Biochemist: What is the target, and where does the binder sit?

Structural biologist: It is large ribosomal subunit protein uL18 from Candidatus Saccharibacteria. A 64-residue, three-helix minibinder lies against its strands and neighbouring loops. All structures and binding effects here are computed predictions, not laboratory measurements.

Biochemist: The target sequence is: MNSLKKKIHNSNLRKNRVRAKISGTPERPRLSARISNLHVSAQIIDDTTHQTIASVTTVGQKTAKGNLTEKATWVGNEIAKKAKANKVKQVAFDRGDKKYHGRIKALADAARAGGLEF

The starting binder, our first reference, is: SMDDVLDAINDRARRLTDLGEMQRYLAMLSRMLQRALGGGMTEPQFTYLMDIIDALEAKIARAQ

Binder N10 hydrogen-bonds to target N10, and binder L37, on helix 2, rests against target S55, V56 and T57. Does N10Y with L37I make a better binder?

Structural biologist: No, a worse one is predicted. The pose shifts, Y10 meets target L4, and I37 keeps only target S55. Losing the hydrogen bond or the strand packing could be responsible.

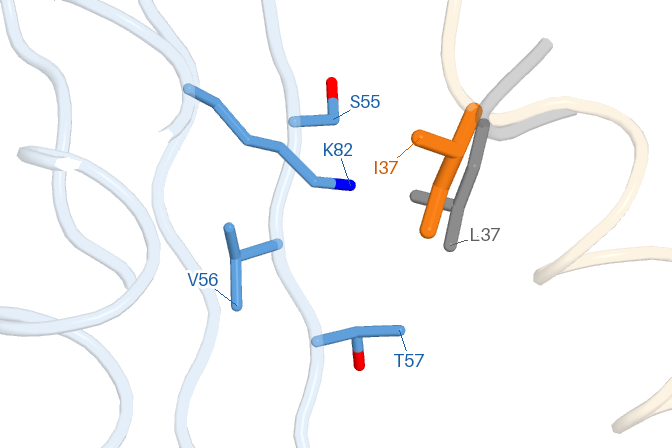
L37I beside target S55, V56 and T57, with the old side chain gray, the new one orange and target residues blue. The close-ups each come from a single predicted structure, whose polar contacts are dashed; the text goes by what most predictions agree on, which may be fewer bonds.

Biochemist: Should I expect L37F with F46N to boost binding? F46, on helix 3, lies against target Q43 and T57.

Structural biologist: No, expect a decline. F37 only grazes target T52, while N46 hydrogen-bonds to target Q43. That bond probably cannot replace the packing lost at both positions.

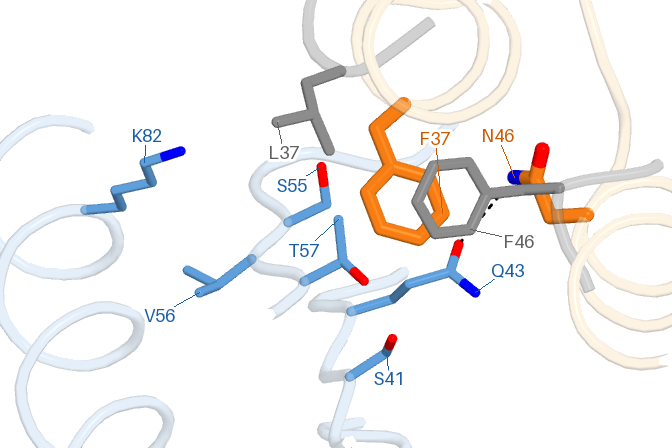
L37F and F46N with target Q43, S55, V56 and T57.

Biochemist: Y48, on helix 3, leans on target R14. Does Y48L tend to improve or spoil binding?

Structural biologist: Neither, by prediction. L48 just brushes target H9, suggesting the ring's contact is dispensable. The reference stays.

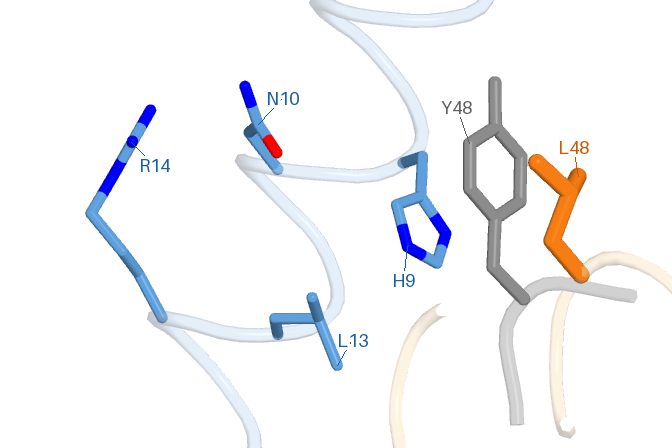
Y48L near target H9 and R14.

Biochemist: E57, on helix 3, touches target loop residues L38 and H39, hydrogen-bonding to the latter. Does E57H reduce affinity?

Structural biologist: Yes, predicted affinity decreases. Histidine still reaches target L38 but loses H39, so that hydrogen bond probably matters.

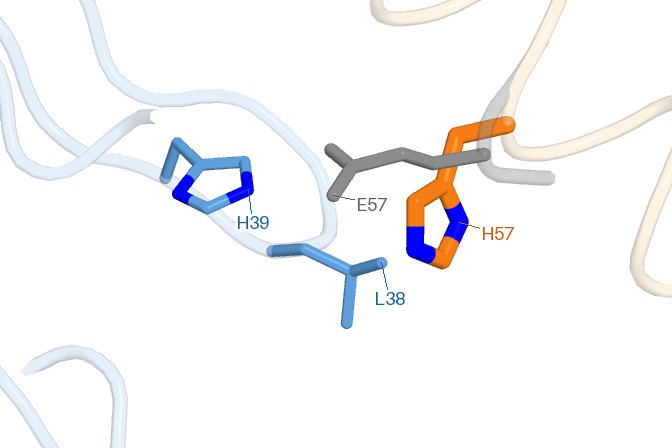
E57H beside target L38 and H39.

Biochemist: Nearby, binder D54 forms a salt bridge with target R34 and a hydrogen bond with target S36. Does D54Y with E57L strengthen or weaken the complex?

Structural biologist: It greatly weakens the modelled complex. No reliable pose emerges, so the new contacts are unknown. Removing both carboxylates plausibly strips this helix of its polar anchors.

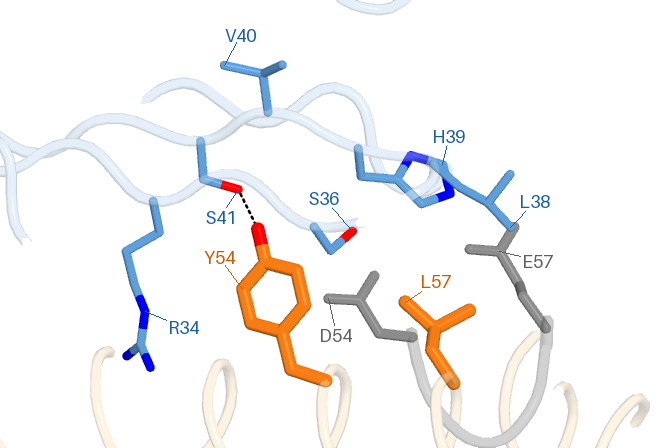
D54Y and E57L with target R34, S36, L38 and H39.

Biochemist: L33, on helix 2, sits against target T57 and V59. Is L33Y bad news for binding?

Structural biologist: No, good news: predicted binding rises sharply, and this mutant becomes the reference. Tyrosine keeps both contacts and adds packing and a hydrogen bond with target S41. A ring tipped with a hydroxyl seems to suit this partly polar surface. The pose also shifts: the backbone of binder L37 bonds to target Q43 and T52, while helix 1 loses contacts with target N10 and R14.

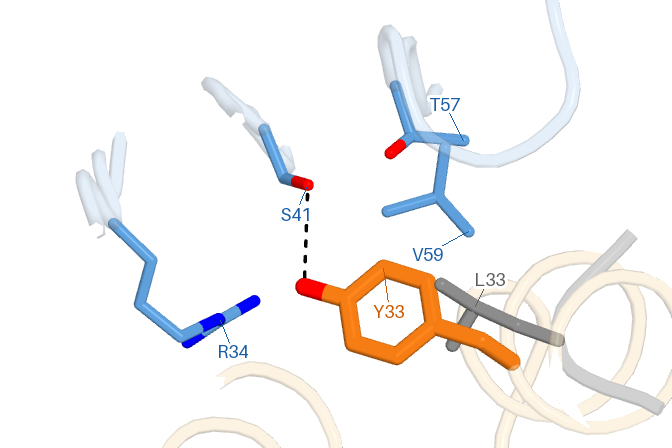
L33Y among target S41, T57 and V59.

Biochemist: Besides those backbone bonds, L37 now contacts target Q43, S55 and T57. Does Y33L with L37K make a better binder?

Structural biologist: No, a far worse one is predicted, with no trustworthy pose. Undoing the tyrosine probably costs much, and a charged lysine may fit poorly where leucine packed.

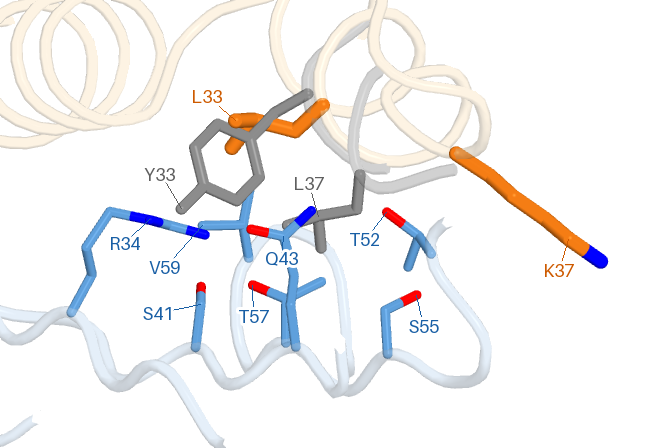
L37K and Y33L laid onto the reference pose, with target S41, Q43, T57 and V59.

Biochemist: D7, on helix 1, makes a salt bridge with target K5, and binder Q34 hydrogen-bonds to the backbone of target V59. Should I expect a boost from D7I with Q34F?

Structural biologist: No, expect a decline. I7 meets target L4, F34 skims target T57, and binder M50 leaves target R34. Neither new side chain can form the old polar bonds, which may explain the loss.

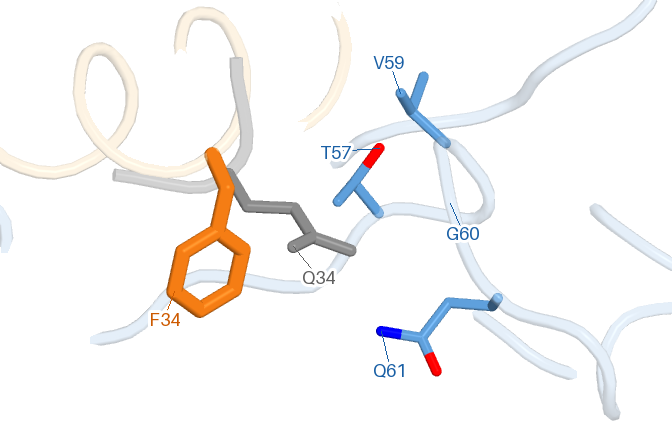
Q34F near target T57, V59 and G60.

Biochemist: Binder R14, on helix 1, has no stable partner, and loop residue G39 grazes target T52. Does R14W with G39N improve or spoil binding?

Structural biologist: It is predicted to spoil it badly. W14 settles against target M1 and K5, N39 has no lasting contact, and the pose moves. Despite some gains elsewhere, binder L37 loses both backbone hydrogen bonds, a possible cause.

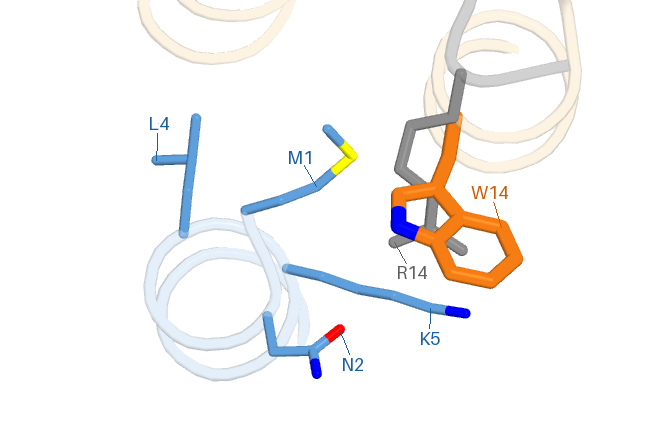
R14W beside target M1, L4 and K5.

Biochemist: Does D7N with Y48R reduce affinity? D7 pairs with target K5, and Y48 now rests on target I8.

Structural biologist: No, computed affinity holds steady, so the reference stays. Neither new residue keeps a partner, suggesting both old contacts are peripheral.

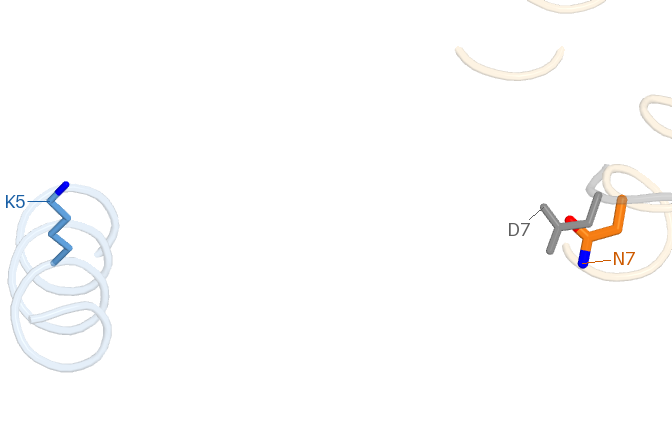
D7N beside target K5.

Biochemist: On helix 3, D51 brushes target S36, while A58 has no consistent contact. Does D51N with A58E strengthen or weaken the complex?

Structural biologist: It strengthens the modelled complex, and both substitutions enter the reference. N51 still brushes target S36, and E58 lightly meets target N37 and L38. Such faint contacts don't explain the gain.

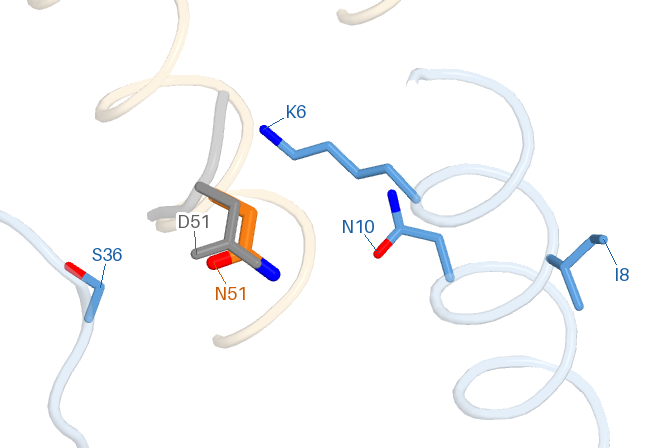
D51N with target K6, I8, N10 and S36.

Biochemist: Is D3T with F46L bad news? D3, on helix 1, lacks a steady partner, and F46 now lies against target R34.

Structural biologist: No, predicted binding rises, and both are carried forward. T3 stays unengaged and L46 keeps target R34. Binder E43 gains packing and binder T47 a hydrogen bond with that arginine, while binder L37 reaches target S41. The smaller leucine may let its neighbours settle closer, though its effect isn't isolated.

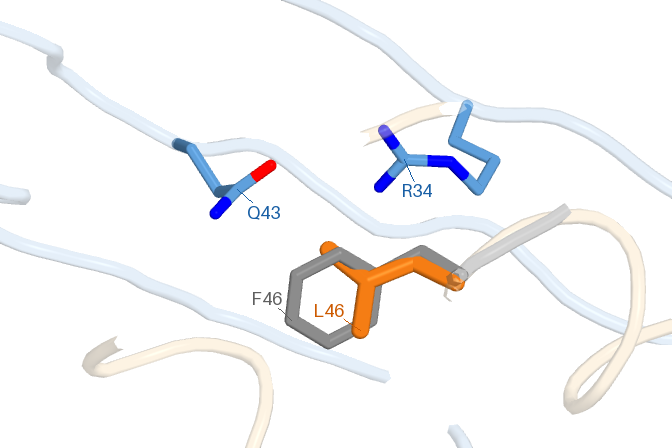
F46L beside target R34 and Q43.

Biochemist: I53, on helix 3, contacts target V59, and E57 still holds target L38 and H39. Does I53V with E57Q make a better binder?

Structural biologist: No, it's predicted to be no different, and neither is kept. V53 only skims target H39 and V59. Q57 retains target L38 and the H39 hydrogen bond, so that bond seems more important than the charge.

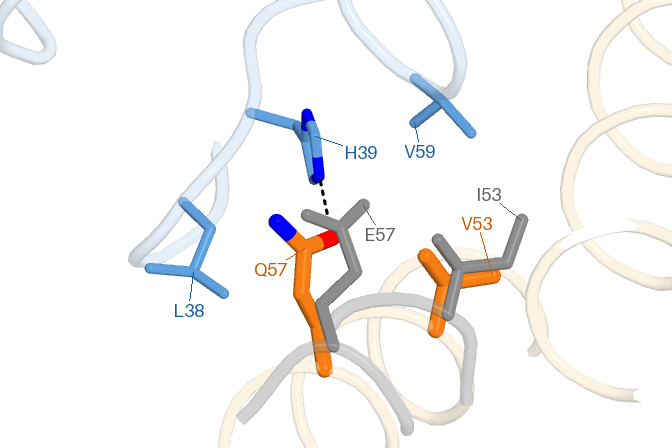
E57Q and I53V with target L38, H39 and V59.

Biochemist: S30, on helix 2, grazes target V59 and G60, and T47 hydrogen-bonds to target R34. Should S30V with T47D boost binding?

Structural biologist: No, expect no change; the reference stands. V30 nestles against target V59 and D47 forms a salt bridge with target R34, but binder Y33 loses its packing against target S41. These effects may cancel.

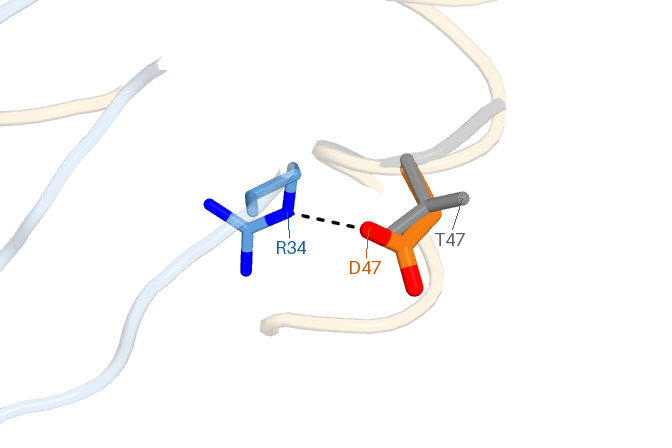
T47D beside target R34.

Biochemist: Neither V5 nor R14, on helix 1, consistently touches the target. Does V5I with R14Q improve or spoil binding?

Structural biologist: It seems to do neither in the predictions, and isn't retained. Both positions remain without partners, which probably explains it.

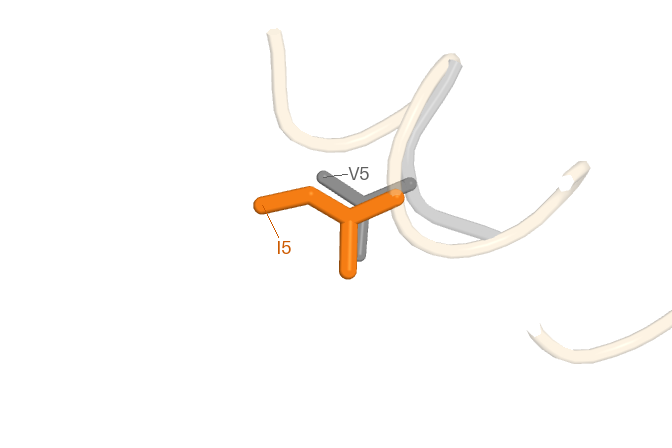
V5I, with no target residue close enough to draw.

Biochemist: Does S30N reduce affinity, given serine's light touch on target V59 and G60?

Structural biologist: No, predicted affinity is steady, and serine stays. Asparagine sits more fully against both residues, but extra contact here apparently adds little.

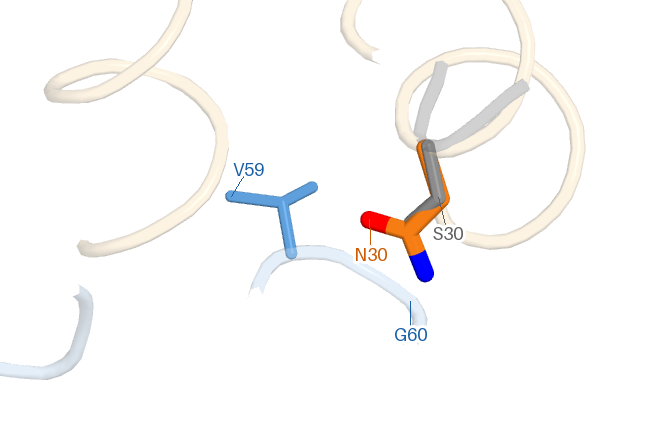
S30N beside target V59 and G60.

Biochemist: Y33 holds target S41, T57 and V59. E43, on helix 3, forms salt bridges with target R30 and R34 and hydrogen-bonds to target S32, though close to the like charge of target D94. Does Y33W with E43H strengthen or weaken the complex?

Structural biologist: It weakens the modelled complex severely. W33 keeps tyrosine's partners, adding target R34 and a hydrogen bond to target T57. H43 touches and hydrogen-bonds to target R34, but both salt bridges and the S32 bond vanish. Losing the charge is a likely cause, although tryptophan's bulk could contribute.

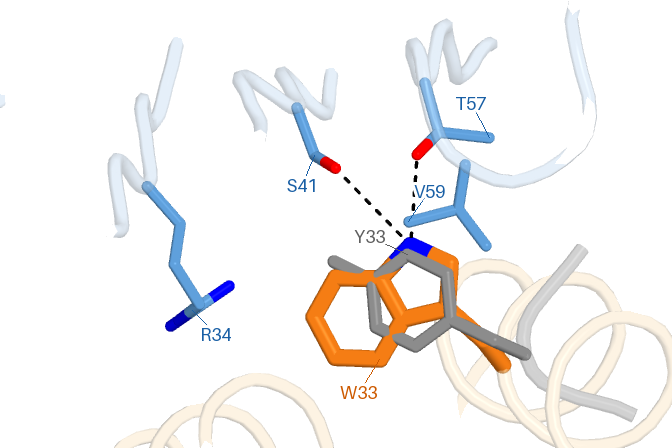
Y33W among target R34, S41, T57 and V59.

Biochemist: Which design comes out best overall?

Structural biologist: The reference carrying D3T, L33Y, F46L, D51N and A58E. It is predicted to bind far better than the start, with a confidently modelled interface.

Its sequence is: SMTDVLDAINDRARRLTDLGEMQRYLAMLSRMYQRALGGGMTEPQLTYLMNIIDALEEKIARAQ

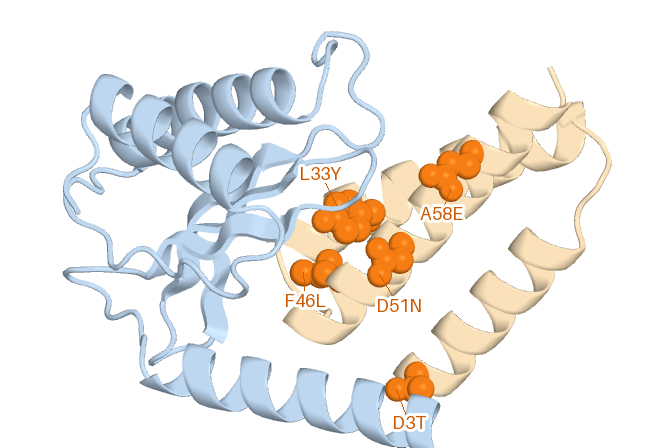
The final complex, with the target pale blue, the binder pale orange and side chains that differ from the start as orange spheres.

Biochemist: So what does this target want from a binder?

Structural biologist: The predictions favor an interface carried by helices 2 and 3. On helix 2, the clearest preference is tyrosine at 33, covering target T57 and V59 while bonding to S41. Beside it, glutamine at 34 bonds to the target backbone, and leucine at 37 lies across the strands.

On helix 3, they favor glutamate at 43 for target R30 and R34, with leucine at 46 and a hydrogen-bonding or acidic residue at 47 also meeting R34. Binder M50 and I53 supply nonpolar packing. The target loop from S36 to H39 suits aspartate at 54 and glutamate or glutamine at 57. N51 and E58 are favored as a pair.

The predictions argue against histidine at 57 and, less certainly because the substitutions come in pairs, against replacing L37, removing the charge at 43, putting hydrophobic groups at 34, 54 and 57, or combining R14W with G39N. Extra contact at 30 appears to offer little.